Researcher: The starting design is a 63-residue minibinder: RRREERERFRRLAPYFKSPADFSALRSIILLRQARFFAFAADDDDDDNDYSLSAFLDFLSIFS

Its target is a Streptomyces pyridoxamine 5'-phosphate oxidase family protein: MKAHAPDFSGGTRLVELSRNEALTLLASVPLGRVGFTRQALPAIRPVRHLVHEGAVVICTHTGSVFLHRFLESEVVAYEADEIDPDTRTGWSVTVTGVAARVTDPEELVHYRDLRCQSLLVPWTDAGMVHVVRIAPELVTGYRLEATCPGAFRERRDGQALRPGDTVLGEREPAADG

Folding the sequences together gives this model.
Amino acid sequence: MKAHAPDFSGGTRLVELSRNEALTLLASVPLGRVGFTRQALPAIRPVRHLVHEGAVVICTHTGSVFLHRFLESEVVAYEADEIDPDTRTGWSVTVTGVAARVTDPEELVHYRDLRCQSLLVPWTDAGMVHVVRIAPELVTGYRLEATCPGAFRERRDGQALRPGDTVLGEREPAADG
Amino acid sequence: RRREERERFRRLAPYFKSPADFSALRSIILLRQARFFAFAADDDDDDNDYSLSAFLDFLSIFS
């Protein structure tokens, strides 16, 4: 009776995401990291974002260091992830593309309606918000997910296979070991 | 398909102000992704070749 088989949480597999899956995951979290260069040096900053019409949208203060860098177009990387260390599952999405400040008034009103101010930055003056859009030229993403139990010997992890990775329904002892 | 992704990344090259800026951004991308792949292999297991193979494949996009 396999109803008592232990959970085969030892195995994982790496799956590459499609562009749409990756952008959907990126949209599902409010925080990411923007990577850019400053005088030939790499810089990484955490920011809040939205995904809208396939593009990454960041709202920031007028006084923000990030705003001054986006007065002209430049290439950035934008990355978000979600990792569960207990299950050893998660995903990572990276967008690479040109970032530029949004100046069109109709577009700016649109992003305010998408709660850019309420989600991205707590502002005391709504007129101080600036919007940067990153055009996703390249989108890459990966998911780490648990393998199906039952077959469980697809791969030998040095540990996941040993403690709870069991041949057919056993647990810590030989049965589960 | 990696060919397409490499071409997409290479189309960004004219937007960099210098080769050093290009190298710096590439390093950020690789570092962030390497962190994720290291997490995928984080159990000191000699059988984690798929994670290394996936990382090398990812790295080829930015070559």

How does the binder sit?

Modeller: Its three helices lie mainly against target strands. On the first, Leu12 touches target Val75, Thr96, Gly97 and Glu137. The second sets Ile28 against target Gly35, Pro42 and Ile44, and Phe36 among target Ile83, Gly90, Trp91, Ser92 and Tyr142. On the third, Phe58 covers target Thr140 and Tyr142. All structures and outcomes here are computed, not measured.

Researcher: What happens with binder swaps Arg2 to His and Phe58 to Ser?

Modeller: Predicted affinity decreases sharply. His2 replaces a salt bridge to target Glu16 with a hydrogen bond, and little Ser58 only grazes target Tyr142. Either loss could matter.

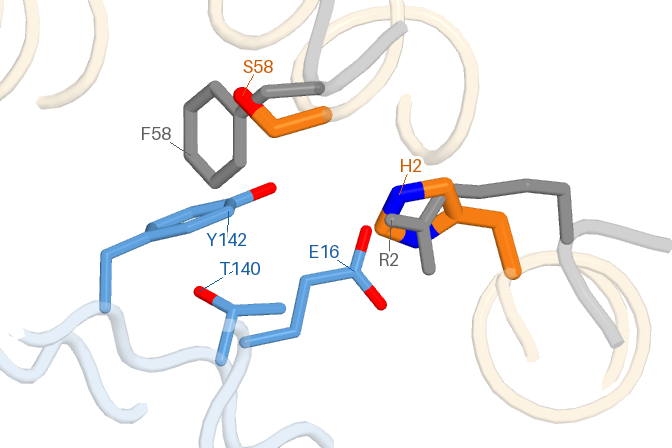
Arg2 to His and Phe58 to Ser, old side chains gray and new orange, with target Glu16, Thr140 and Tyr142 in blue. The close-ups each come from a single predicted structure, whose polar contacts are dashed; the text goes by what most predictions agree on, which may be fewer bonds.

Researcher: Ala20 to Leu and Arg35 to Asp?

Modeller: The modelled interaction gets much weaker. Leu20 touches target Ala40 as alanine does, but Asp35 loses the salt bridge to target Asp81 and may repel it.

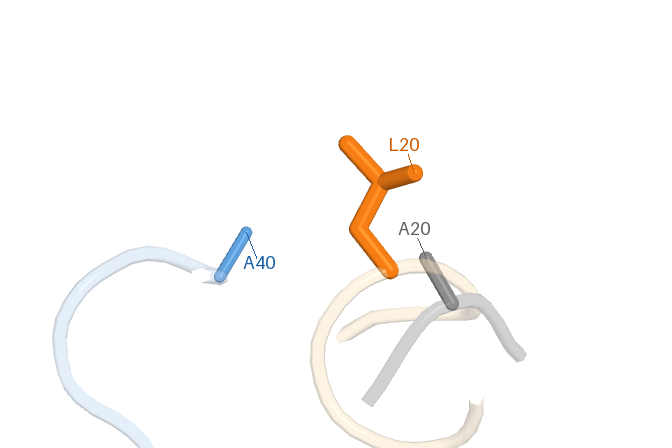
Ala20 to Leu beside target Ala40.

Researcher: Leu12 to Gln, Phe36 to Ser, Asp45 to Tyr and Asp47 to Val?

Modeller: This design badly underperforms in silico, with no reliable placement. Neither aspartate has a steady partner, so lost hydrophobic packing at 12 and 36 seems the likelier cause.

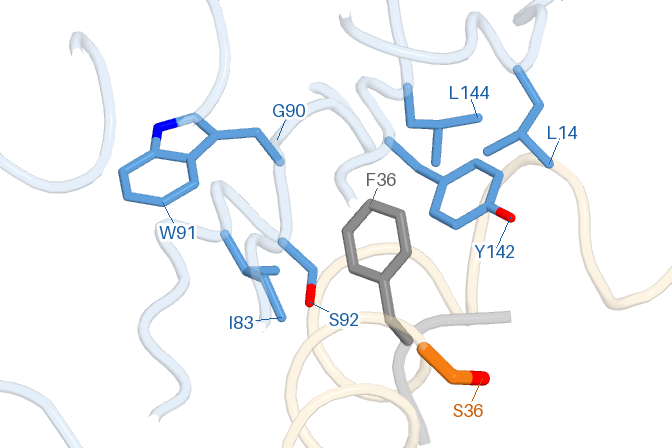
Phe36 to Ser, overlaid on the earlier pose, near target Ile83, Trp91 and Tyr142.

Researcher: Arg11 to Lys, Phe36 to Trp, Ala40 to Thr and Ile61 to Lys?

Modeller: These are predicted to impair binding severely, leaving the pose uncertain. Tryptophan may crowd the phenylalanine site, and threonine may fit poorly against target Leu144.

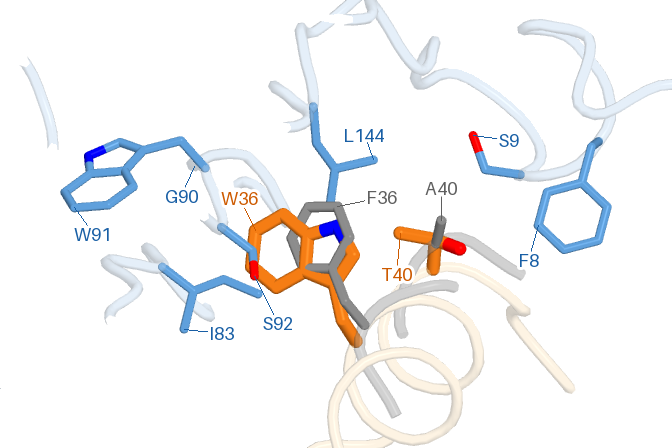
Phe36 to Trp and Ala40 to Thr near target Ile83, Trp91 and Leu144.

Researcher: Asp21 to Ile and Phe58 to Met?

Modeller: The modelled interface deteriorates greatly, and no dependable pose emerges. Isoleucine's side chain cannot reproduce Asp21's hydrogen bond to the target Ala40 backbone, and methionine offers target Tyr142 no ring.

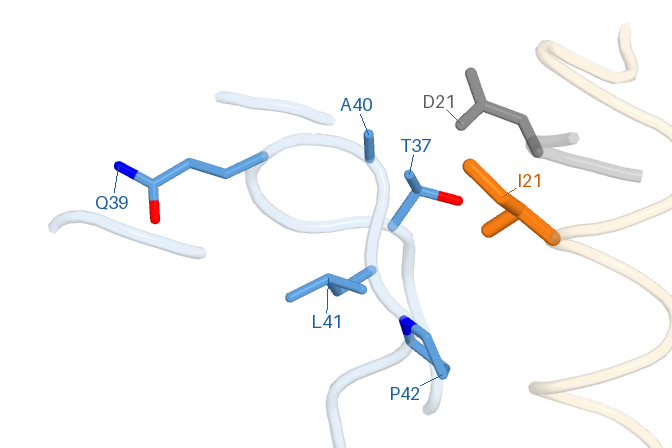
Asp21 to Ile near target Thr37 and Ala40.

Researcher: Ala20 to Arg and Phe39 to Ile?

Modeller: Predicted affinity holds about level, so neither is kept. Ile39 retains target Ile83 but loses target Arg88 and Leu144. A new salt bridge from binder Asp42 to that arginine may compensate.

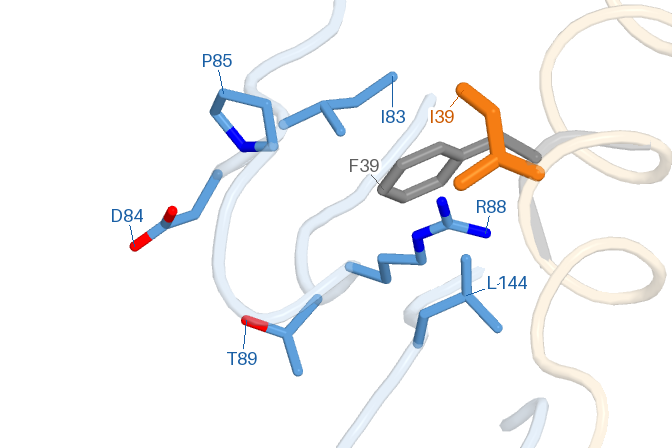
Phe39 to Ile near target Ile83, Arg88 and Leu144.

Researcher: Ile28 to Gln, Ile29 to Glu, Tyr50 to His and Phe58 to Met?

Modeller: Predicted affinity falls steeply, without a trustworthy pose. Polar groups replace hydrocarbon against target Pro42, Ile44 and Ala77, where burying them is probably costly, though the other swaps may contribute.

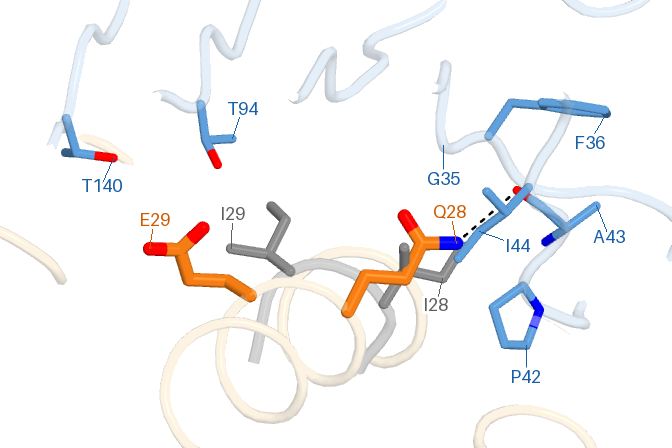
Ile28 to Gln and Ile29 to Glu near target Pro42, Ile44 and Thr94.

Researcher: Arg2 to Gln, Arg8 to His, Leu12 to Gln and Phe36 to Tyr?

Modeller: The modelled interaction becomes far weaker, and the placement is unclear. The design removes arginines that pair with target Glu16 and Glu137 and alters both hydrophobic sites, so blame cannot be assigned.

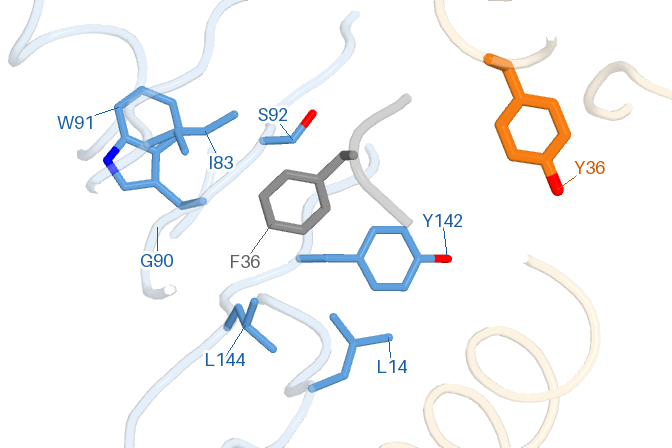
Phe36 to Tyr, overlaid on the earlier pose, near target Ile83, Trp91 and Tyr142.

Researcher: Glu5 to Phe and Arg11 to Leu?

Modeller: The pair is predicted to impair binding greatly, with no settled pose. Removing Glu5 should ease repulsion from target Glu16, but the added bulk, or losing Arg11's salt bridge to target Glu137, may outweigh that.

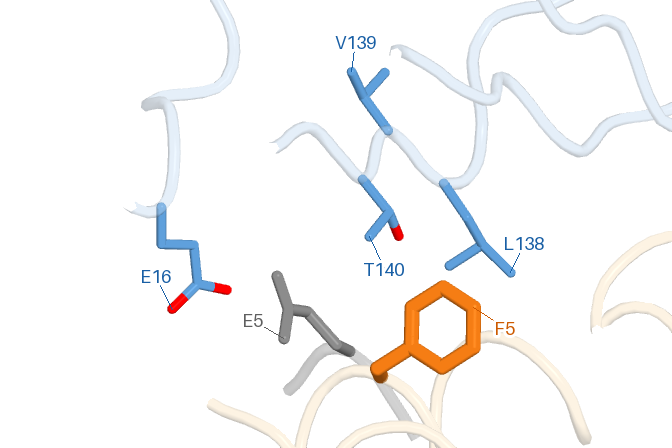
Glu5 to Phe near target Glu16 and Leu138.

Researcher: Arg11 to Tyr, Ile28 to Val, Asp44 to Glu and Asp45 to Val?

Modeller: This design underperforms heavily in silico. Tyr11 touches target Glu137 without a salt bridge, and the shorter Val28 loses target Gly35. Positions 44 and 45 still lack steady partners.

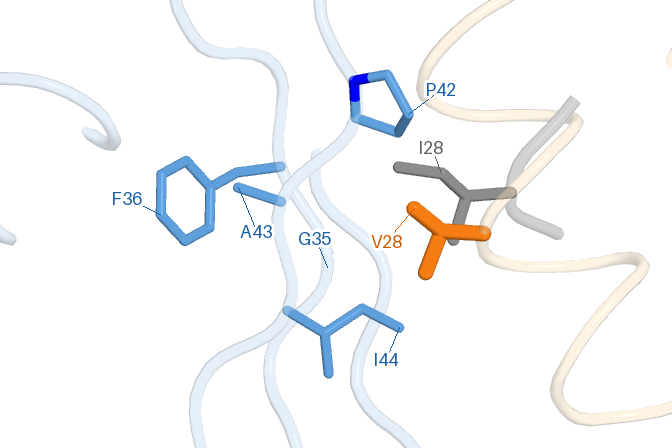
Ile28 to Val near target Gly35, Pro42 and Ile44.

Researcher: Arg32 to Tyr, Phe36 to Tyr, Asp45 to Gly and Phe58 to Val?

Modeller: Predicted affinity decreases. Both tyrosines hydrogen-bond to the target backbone, but Arg32's salt bridges to target Glu79 and Asp81 disappear, and Val58 loses target Thr140. The new bonds apparently fail to cover the losses.

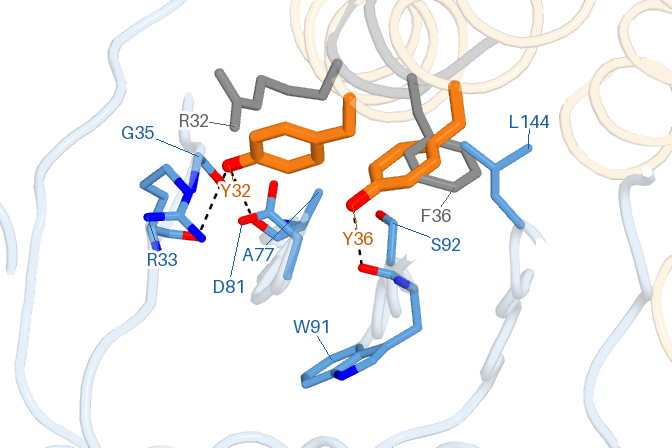
Phe36 to Tyr and Arg32 to Tyr near target Arg33, Asp81 and Trp91.

Researcher: Leu12 to Glu and Asp45 to Arg?

Modeller: The modelled interface deteriorates severely, leaving no convincing pose. Asp45 has no steady contact to lose, so I suspect the charge introduced where Leu12 meets target Val75 and acidic Glu137.

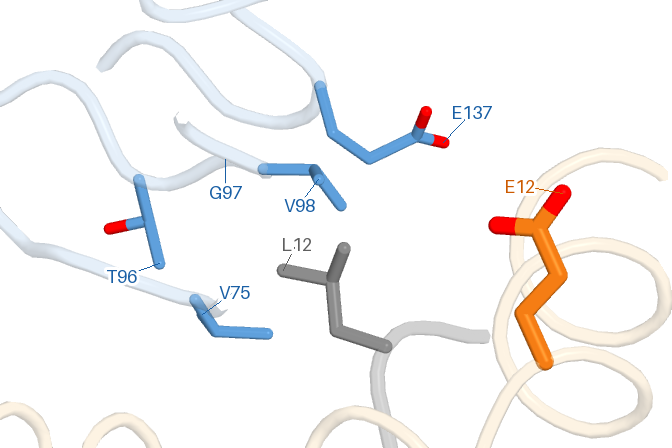
Leu12 to Glu, overlaid on the earlier pose, near target Val75 and Glu137.

Researcher: Asp43 to Asn and Ser51 to Val?

Modeller: These are predicted to improve binding, and this design becomes the current lead. Loop residue Asn43 settles against target Arg88, while Val51 has no steady target contact. Binder Gln33 gains hydrogen bonds to target Ser92 and Thr94, and Tyr50 to the target Leu14 backbone, so the benefit may be indirect.

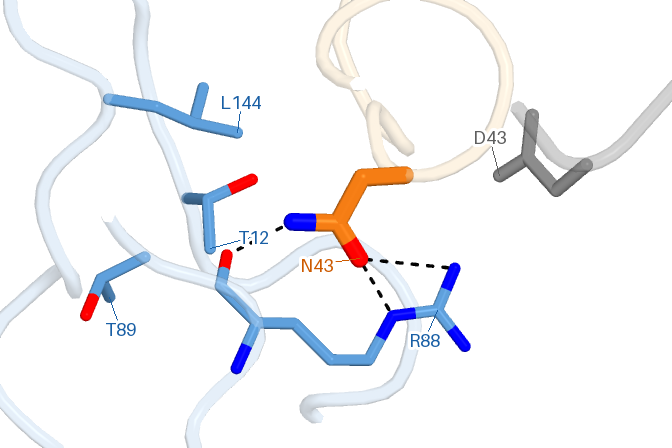
Asp43 to Asn near target Arg88, with the old binder overlaid on the new pose.

Researcher: On that lead, Ile28 to Leu and Ala54 to Gln?

Modeller: The modelled interaction is about as strong, and the current lead stays. Leu28 loses target Ile44 while Gln54 rests on target Leu14, possibly an even trade.

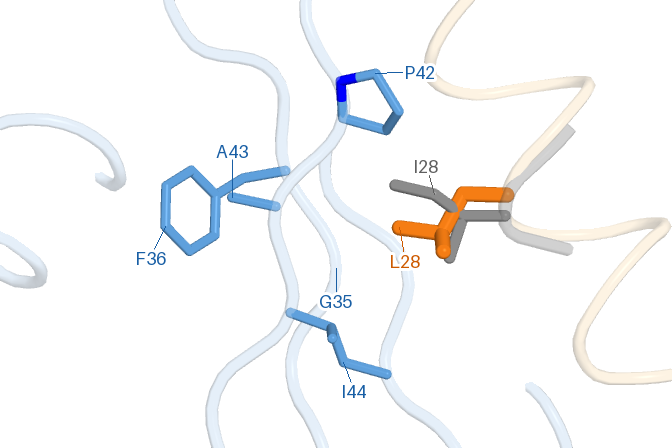
Ile28 to Leu near target Gly35, Pro42 and Ile44.

Researcher: Asp44 to Ala and Asp47 to Asn?

Modeller: Predicted affinity is essentially unchanged, so the pair is dropped. Neither side chain engages firmly, and new backbone hydrogen bonds from neighbouring residues to target Thr12 bring no evident gain.

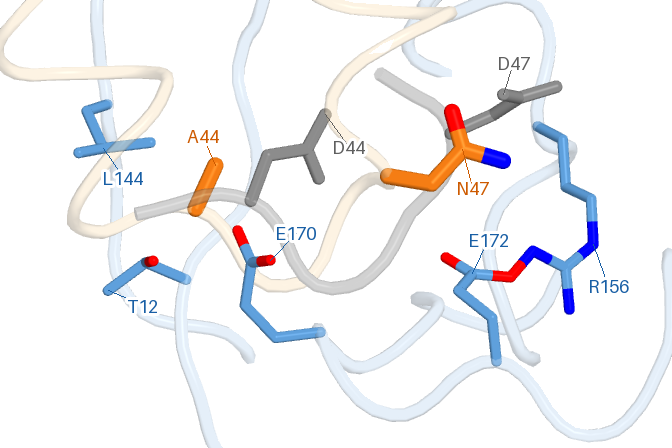
Asp44 to Ala and Asp47 to Asn with target Thr12 and Leu144.

Researcher: Phe9 to Tyr, Leu25 to Phe, Ile29 to Phe and Ala54 to Pro?

Modeller: The design underperforms drastically in silico and cannot be placed reliably. The rings at 25 and 29 may crowd target Val75, Val76 and Ala77, and proline may disrupt the third helix.

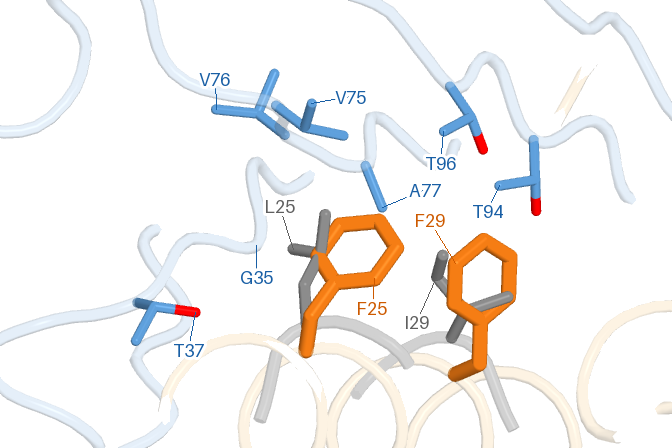
Leu25 to Phe and Ile29 to Phe near target Val75, Val76 and Ala77.

Researcher: Asn43 to Ser and Phe58 to Tyr?

Modeller: This roughly matches the current lead in silico without replacing it. Ser43 still meets target Arg88, and Tyr58 preserves aromatic contact with target Thr140 and Tyr142.

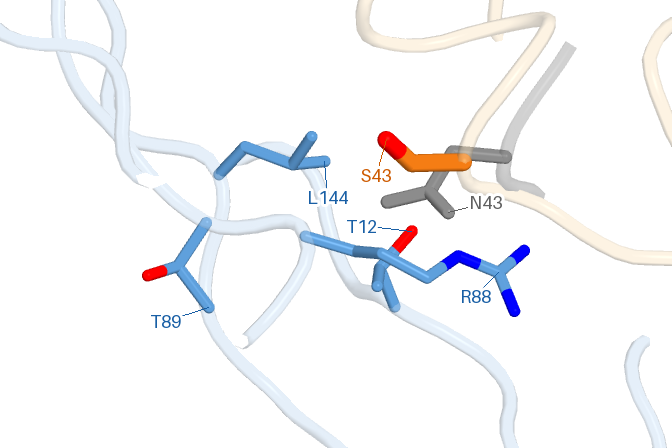
Asn43 to Ser near target Arg88.

Researcher: Arg8 to Asp, Asp47 to Asn, Ala54 to Gln and Leu59 to Ala?

Modeller: Predicted affinity increases, and all four join the current lead. Gln54 leans on target Leu14, Asn47 brushes target Thr12, and Ala59 has no steady partner. Binder Ala41 gains a backbone hydrogen bond to target Arg88, yet positions 8 and 11 lose their salt bridges to target Glu137. The contacts do not readily explain the gain.

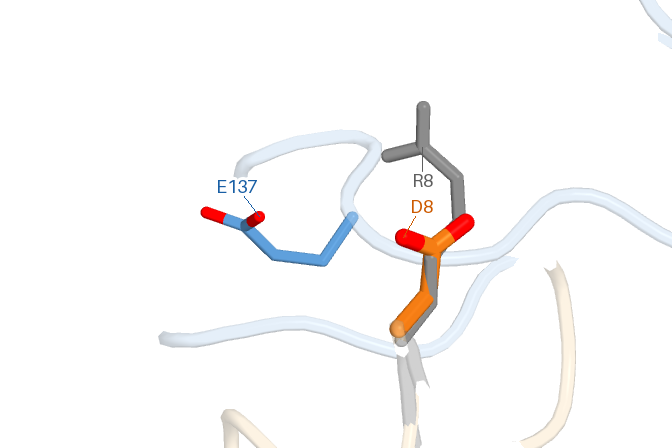
Arg8 to Asp beside target Glu137.

Researcher: Ala24 to Gly, Gln33 to His, Asp42 to Glu and Phe58 to Met?

Modeller: The modelled interaction gets weaker. His33 adds a hydrogen bond to target Thr140, but Met58 loses that residue, Gly24 loses target Pro42, and Glu42 has no steady contact. Glycine may also loosen the second helix.

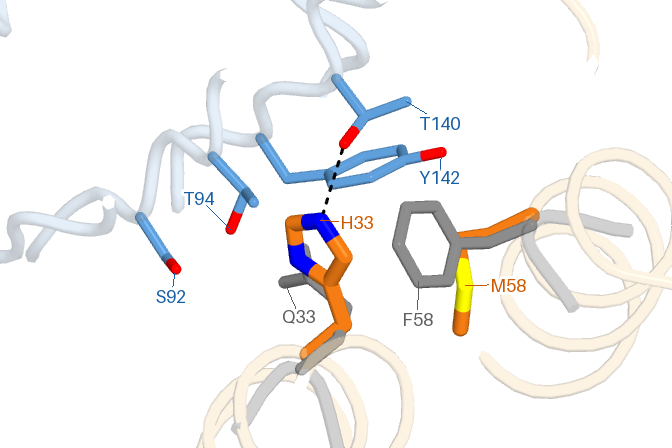
Gln33 to His and Phe58 to Met near target Thr140 and Tyr142.

Researcher: Which design is best overall?

Modeller: The predictions favor the one carrying Arg8 to Asp, Asp43 to Asn, Asp47 to Asn, Ser51 to Val, Ala54 to Gln and Leu59 to Ala: RRREEREDFRRLAPYFKSPADFSALRSIILLRQARFFAFAADNDDDNNDYVLSQFLDFASIFS

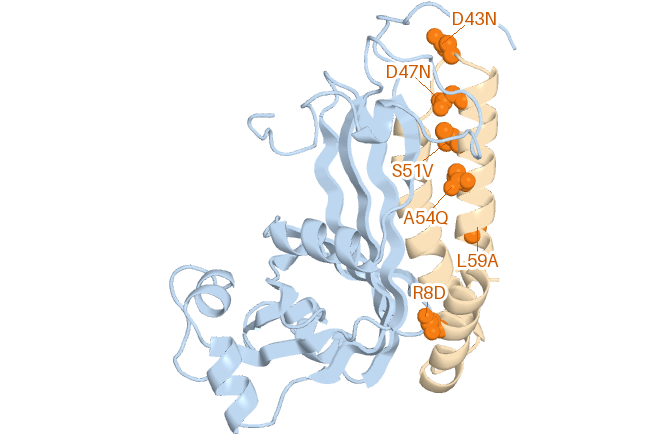
The final complex, target pale blue and binder pale orange, with changed side chains as orange spheres.

Researcher: What does this target want from a binder?

Modeller: The predictions favor keeping hydrophobic side chains against its strands: aliphatic ones at binder positions 12, 25, 28 and 29, phenylalanine at 36, and phenylalanine or tyrosine at 58. They also favor Arg32 and Arg35 facing the target's acidic Glu79 and Asp81 patch, and Asp21 bonding to the target backbone. Salt bridges to target Glu137 appear dispensable, and the gains come from swaps around the interface's edge.

Since swaps always come in groups, these preferences are inferences. They argue against putting polar or charged groups in the hydrophobic sites, markedly shrinking or enlarging those side chains, and introducing proline or glycine where a helix meets the target.